The target was a bacterial DUF86 domain-containing protein.

Target sequence: MSRDWTFFLEDILEAANKVLRYTNGLTLEAFQRDELVFDAVVRNLEIIGEAAKHLPRDVQEMMPEVEWSKAAAFRDVIAHGYFGLNVHIVWDVARN

Starting minibinder: MKKEDKKEKKKIGKKYKKKNDKIYEKYENSEDDEDREDNLQFYILAAAFHIALALREFIEKLKS

Predicted complex (target, then binder):
């Protein structure tokens, strides 16, 4: 039986690469003005959080210092406040 | 998984946990109470992204 979690890992890596690519070369001011880039970044962060839910515990335990339970709560964040998203935090996340 | 690879994964994991904690500390004590609650929710978003970056960096090091 193939391992379904490897597809979720690929989704995570692809989404992370997109966030880095979409913000590369921008200033914070340019990022603030570009609703398309902002929405694309948030969408890929959503994909990462959703896919992380599907990684098995033994995969997660390979990096136990990582806060897997916080990553899995991502969907709840969007449901509670898409319009309250802080552009500066999203920028700091994407570029740090 | 080899012992050396496990040690390197722990190092990378700690690196990105520190980055996420710095973001949390920066915005946890926001002067605006409404922004502080929203900032804590964004900390969760940061954790997801930093996990992805940690996995990416580890896989890159395995290929080298």

All the structures and binding effects described here came from computation, not from measurement.

The first design carried Ile12→Pro in the binder's first helix, with Tyr43→Asn and Ala47→Met in its second. Computationally, it bound less favorably than the starting sequence, which remained the baseline. Neither could be placed reliably on the target, so there were no contacts to explain the difference, although a proline within a helix may well have disturbed the fold.

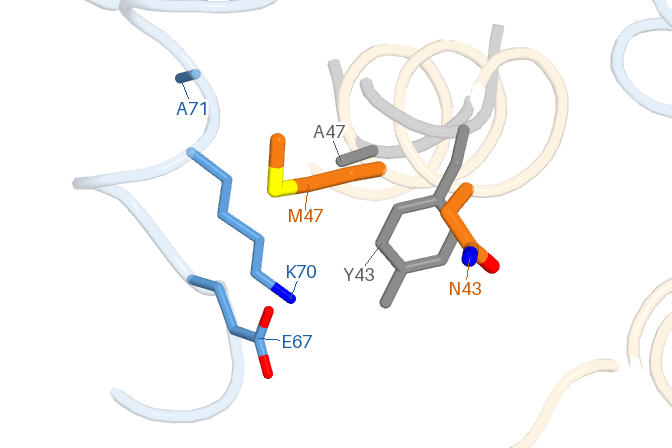
Ala47→Met and Tyr43→Asn are shown near target Glu67, Lys70 and Ala71, with old side chains in gray, new ones in orange and target residues in blue. These views use one predicted model apiece and draw its polar contacts as dashes; the text counts only contacts that most of the models share.

Next came Met1→Phe at the amino terminus, Lys14→Arg in the first helix and Ala47→Leu in the second. The variant's predicted affinity was about the same as that of the baseline, which was kept. Its position on the target was still uncertain, so the result said little about these sites.

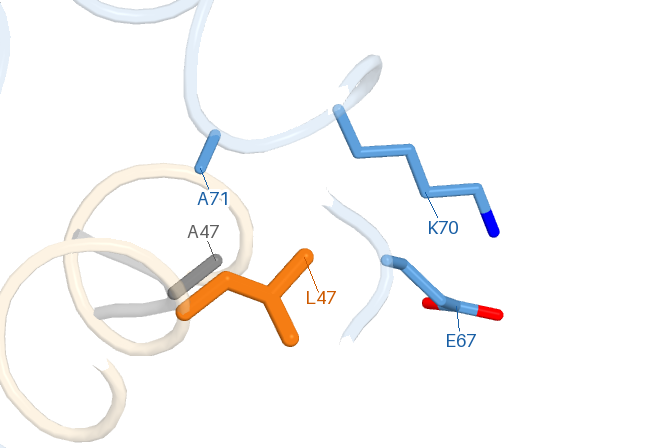
Ala47→Leu is shown with target Glu67, Lys70 and Ala71.

With Gln41→Asn, Ala46→Val and Phe49→Val, all in the second helix, the binder was predicted to bind less tightly, and the substitutions were dropped. Again there was no dependable binding mode to interpret. Valine branches at its β-carbon and is a poorer helix former than alanine, which might have contributed.

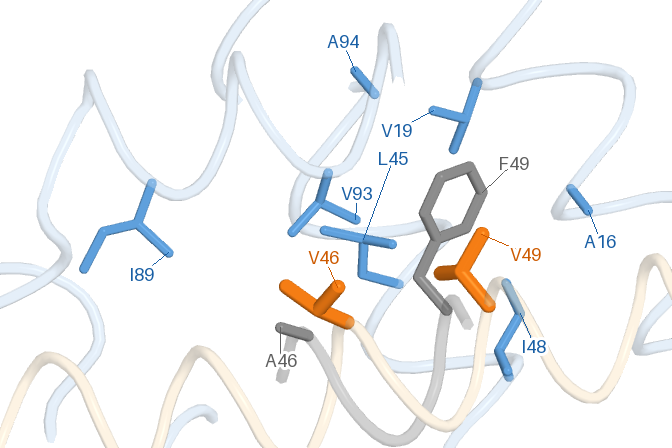
Phe49→Val and Ala46→Val are shown among target Ala16, Val19, Leu45, Ile48, Ile89, Val93 and Ala94.

The binder carrying Asn20→Gly in the first helix, with Phe49→Ala and Ala54→Val in the second, compared unfavorably with the baseline in computed binding and was set aside. Its placement was also unresolved. A more flexible helix or the loss of a large hydrophobic side chain could have been responsible, but no contacts were available to decide.

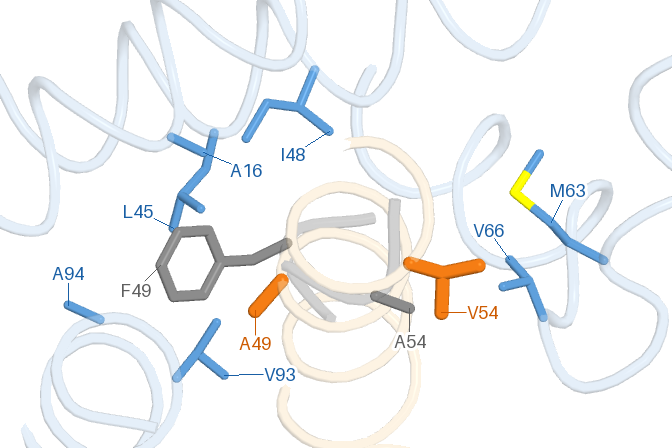
Phe49→Ala and Ala54→Val are shown with target Ala16, Leu45, Ile48, Met63, Val66, Val93 and Ala94.

Asp38→Leu and Phe42→Arg changed positions one turn apart in the second helix. This variant's predicted affinity was far higher, and it became the baseline. Where the old residues had no definable partners, the binder now settled into a clear orientation. Leu38 lay against target Asn86 and Ile89, while Arg42 rested on target Ile89 and formed a salt bridge with target Asp92.

The chemistry seemed well matched. Leucine offered a nonpolar surface in place of a carboxylate, and arginine could cover the same isoleucine with its aliphatic stem while reaching an acid with its tip. Since the two arrived together, neither could be given the credit alone.

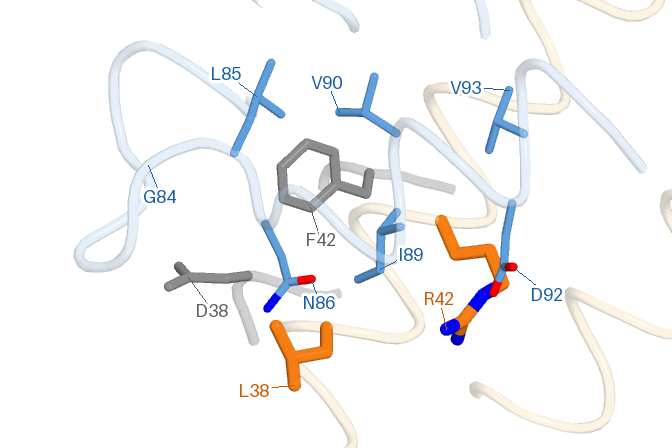
Phe42→Arg and Asp38→Leu are shown beside target Asn86, Ile89, Asp92 and Val93.

With Gly13→Asp in the first helix and Leu45→Arg and Leu55→Val in the second, the modelled binder held the target far less tightly, and the baseline stood. The binding mode changed too. Binder Leu45 had sat among target Phe74, Leu85, Val90 and Val93, whereas the arginine hydrogen-bonded to target Thr23 and the backbone of target Leu20. A charge was probably unwelcome in the original hydrophobic pocket. Asp13 also brought a like charge close to target Glu65, which the glycine had only grazed. Val55 kept the leucine's contact with target Leu9 and added target Leu13.

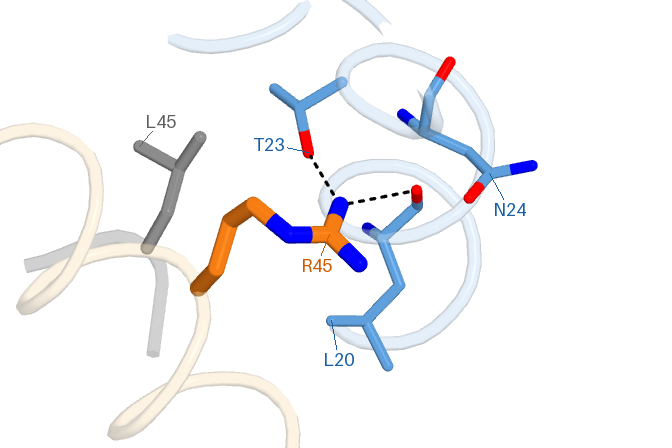
Leu45→Arg is shown near target Leu20, Thr23 and Asn24, with the old binder superimposed on the new pose.

Computationally, the binder carrying Lys14→Asn, Phe49→Leu and Ala52→Gly bound more favorably than the baseline and replaced it. Position 14 only brushed target Glu65 before and after. In the second helix, Leu49 kept the phenylalanine's contacts with target Ala16, Val19, Leu45 and Val93 but gave up target Leu20, Ile48 and Ala94. Binder Ala52 had pressed on target Ile48, which the glycine merely skimmed.

Elsewhere, binder Glu34, Leu40 and Ala46 gained contacts with target Phe83, Val77 and Val93, respectively. Trimming two side chains may have let the helix seat better along its length, though no substitution was tested alone.

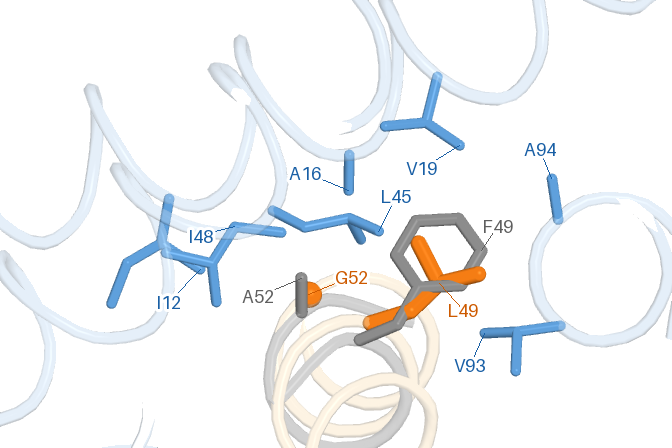
Phe49→Leu and Ala52→Gly are shown with target Ile12, Ala16, Val19, Leu45, Ile48, Val93 and Ala94.

The following design combined Glu34→His, Glu37→Ala and Leu49→Ala in the second helix. Its predicted affinity was lower than the baseline's, and it was discarded. Binder Glu34 had lain on target Phe83, and Glu37 on target Tyr82 and Phe83, but neither replacement made a lasting contact. Ala49 retained only target Val93, and the recently gained contacts of binder Leu40 and Ala46 disappeared. Alanine was probably too small to fill the hydrophobic site at position 49, although the losses at the glutamates could also have mattered.

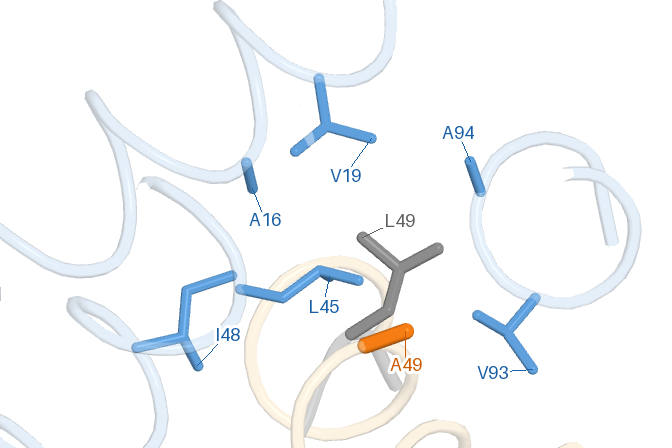
Leu49→Ala is shown with target Ala16, Val19, Leu45, Ile48, Val93 and Ala94.

With Tyr16→His, Ile44→Phe and Phe58→Leu, the binder was expected to bind far less tightly, so the baseline was unchanged. The variant no longer had a well-defined position on the target. Binder Ile44 had fitted against target Lys70, Phe74 and Val77, where a rigid ring may have been hard to accommodate. Tyr16 and Phe58 had made only glancing contact with target Val66 and Met63, respectively, but might have supported the binder's own fold.

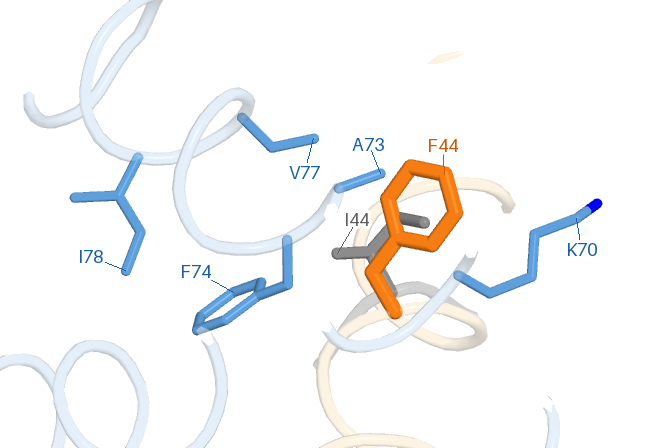
Ile44→Phe is shown beside target Lys70, Ala73, Phe74, Val77 and Ile78.

The binder carrying Leu38→Ile, Leu45→Gln and Ala48→Ile, all in the second helix, bound far less favorably in the calculation and was not kept. It too lacked a reliable orientation. In the baseline, Leu38 had covered target Ile89 and Ala48 had touched target Ile48 and Phe74. The likeliest culprit was the polar glutamine, which replaced the leucine nestled among target Phe74, Leu85, Val90 and Val93. That would agree with the earlier arginine result, but neither design isolated position 45.

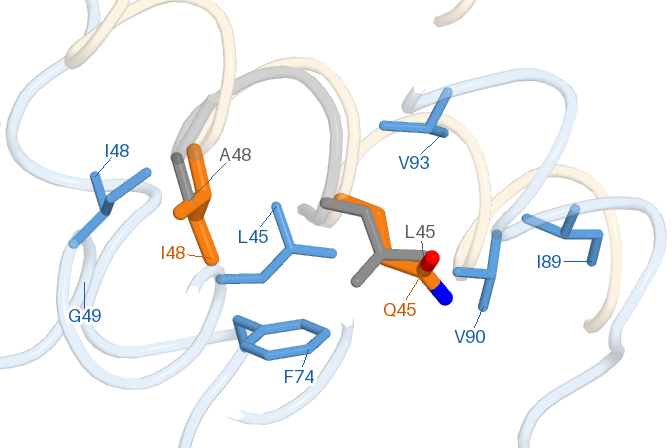
Leu45→Gln and Ala48→Ile are shown with target Leu45, Ile48, Phe74, Val90 and Val93.

For the variant with Glu37→Ile, Ala46→Val and Arg56→His, predicted affinity was far below that of the baseline, which stayed in place. No clear binding mode survived. Along the second helix, the original residues had supplied packing on target Tyr82 and Phe83, a contact with target Val93 and a hydrogen bond to target Asn17, respectively. Valine may have crowded a spot suited to alanine, and histidine may have altered the hydrogen bonding, but the effects could not be separated.

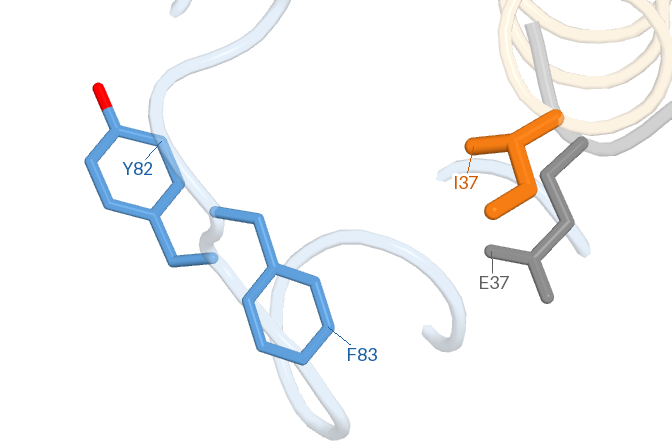
Glu37→Ile is shown next to target Tyr82 and Phe83.

With Lys9→Ala and Asn20→Asp in the first helix, the binder was predicted to bind about as tightly as before, and the baseline was retained. Lys9 had packed against target Met62 and Met63 and hydrogen-bonded to the backbone of the former, while alanine scarcely reached either. Asp20 kept the asparagine's contact with target Glu67, now with like charges adjacent. Binder Ile12 gained target Met63, and Leu55 gained target Ile12 and Trp68, while some second-helix contacts were lost. These changes may have roughly cancelled.

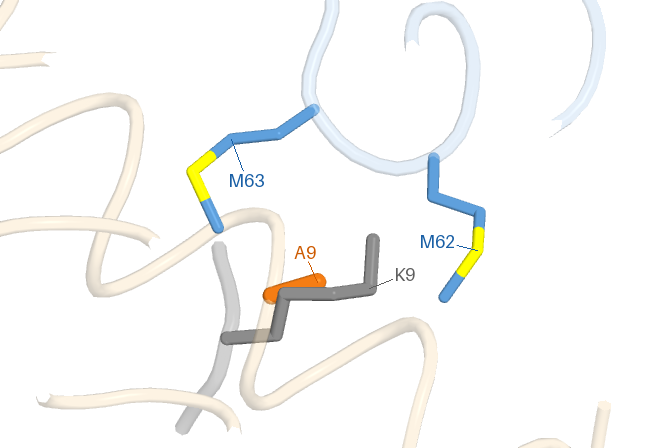
Lys9→Ala is shown with target Met62 and Met63.

Computationally, the binder carrying Asn14→Lys, Lys19→Thr and Leu53→Tyr bound far less favorably than the baseline, and it was abandoned. The restored Lys14 lay more fully against target Glu65, while Thr19 lost a faint contact with target Asn96. Tyr53 kept the leucine's contact with target Leu20, added target Ala16 and hydrogen-bonded to the backbone of target Ala94. These local changes did not explain so large a drop. The bulkier ring may have shifted the binder, since its Asn20, Glu34 and Leu40 all lost contacts.

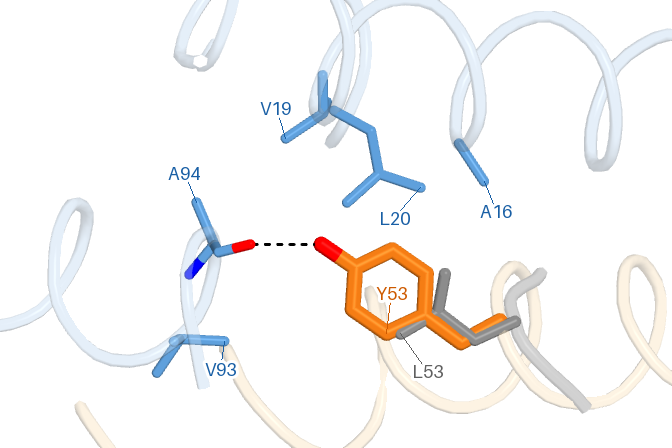
Leu53→Tyr is shown with target Ala16, Val19, Leu20, Val93 and Ala94.

Another design placed Glu37→Tyr, Leu55→Trp and Arg56→Asp in the second helix. Its affinity was computed to be lower, and the baseline held. Tyr37 traded packing on target Tyr82 and Phe83 for a hydrogen bond to the backbone of target Gly84. Trp55 reached beyond target Leu9 to Met62, Met63 and Trp68, and Asp56 preserved the hydrogen bond to target Asn17. However, binder Leu45 lost target Leu85, and binder Ala48 lost target Phe74. Extra bulk toward the ends of the helix may have loosened its middle.

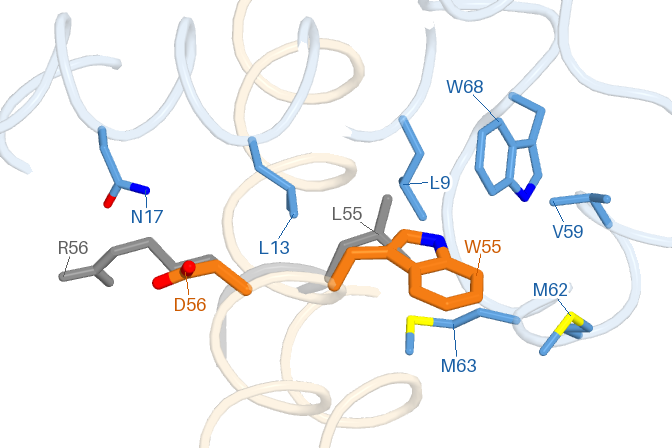
Leu55→Trp and Arg56→Asp are shown with target Leu9, Asn17, Met62, Met63 and Trp68.

With Asp33→Leu, Glu37→Phe and Ile44→Met, the modelled binder bound far less tightly and could not be positioned reliably, so none was adopted. Asp33 had made no persistent target contact, but the other two substitutions removed side chains that had packed on target Tyr82 and Phe83 and on target Lys70, Phe74 and Val77. Like phenylalanine before it, methionine may have been a poor match for the compact shape of Ile44. Every design replacing Glu37 had also lost ground, though always with other substitutions present.

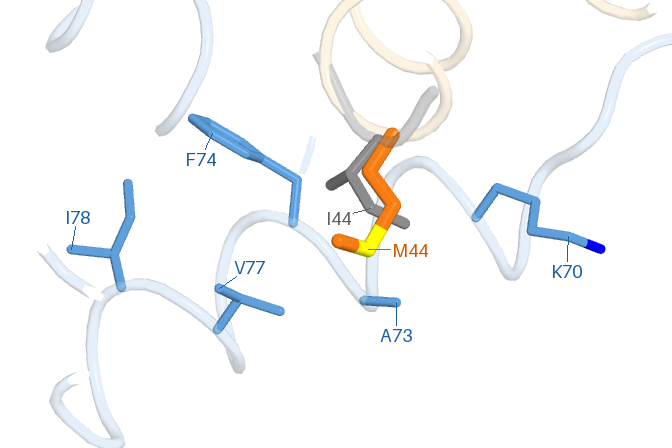
Ile44→Met is shown beside target Lys70, Ala73, Phe74, Val77 and Ile78.

The binder carrying Glu8→Ala, Lys9→Ala and Ala48→Ile bound more favorably than the baseline in the prediction and took its place. Position 8 had no stable target contact in either form, and Ala9 again gave up the lysine's hydrogen bond and packing. Binder Ile48 met the same partners as the alanine, target Ile48 and Phe74, and plausibly filled the space between them better. Binder Met1, Ile12 and Ile44 gained contacts with target Met62, Met63 and Ala73, respectively, although Ile44 lost target Phe74 and Leu40 lost target Val77.

The alanines may also have stabilized the first helix, so the gain could not be assigned to one substitution. It did suggest that the earlier design containing Ala48→Ile had suffered from its other changes.

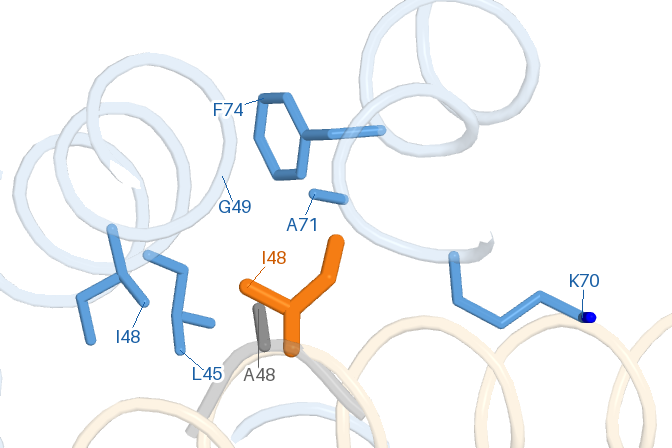
Ala48→Ile is shown with target Leu45, Ile48, Gly49, Lys70, Ala71 and Phe74.

This was the best design overall, with a confidently modelled interface and far better predicted binding than the start. It carried Glu8→Ala, Lys9→Ala, Lys14→Asn, Asp38→Leu, Phe42→Arg, Ala48→Ile, Phe49→Leu and Ala52→Gly.

Final sequence: MKKEDKKAAKKIGNKYKKKNDKIYEKYENSEDDEDRELNLQRYILAAILHIGLALREFIEKLKS

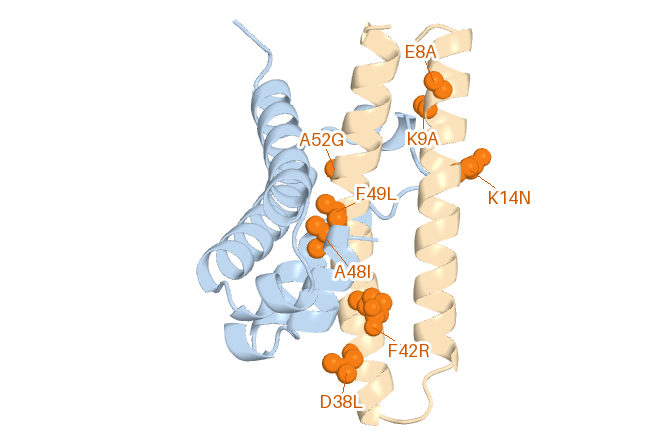
The final complex is shown with the target in pale blue, the binder in pale orange and side chains that differ from the start as orange spheres.

Taken together, the predictions favored a second helix that presented medium-sized aliphatic side chains to the target's hydrophobic surface. At its center, binder Ile44, Leu45, Ile48 and Leu49 covered target Val19, Leu45, Ile48, Ala73, Phe74, Val77 and Val93, with small residues at binder positions 46 and 52. At one end, Leu38 and Arg42 supplied packing on target Ile89 and a salt bridge to target Asp92, while Gln41 hydrogen-bonded to the target backbone at Gly84 and Asn86. At the other, Leu53 met target Leu20, Leu55 lay among target Leu9, Ile12, Met63 and Trp68, and Arg56 hydrogen-bonded to target Asn17. The first helix contributed along the edge, including a salt bridge from binder Lys10 to target Glu65.

With the caveat that substitutions were always tested in groups, the predictions argued against a polar or charged residue at binder position 45, alanine at 49, valine at 46, large aromatics at 53 and 55, and replacing Glu37 or Ile44. They favored side chains that fitted and kept the middle of the helix seated over larger ones that merely added local contacts.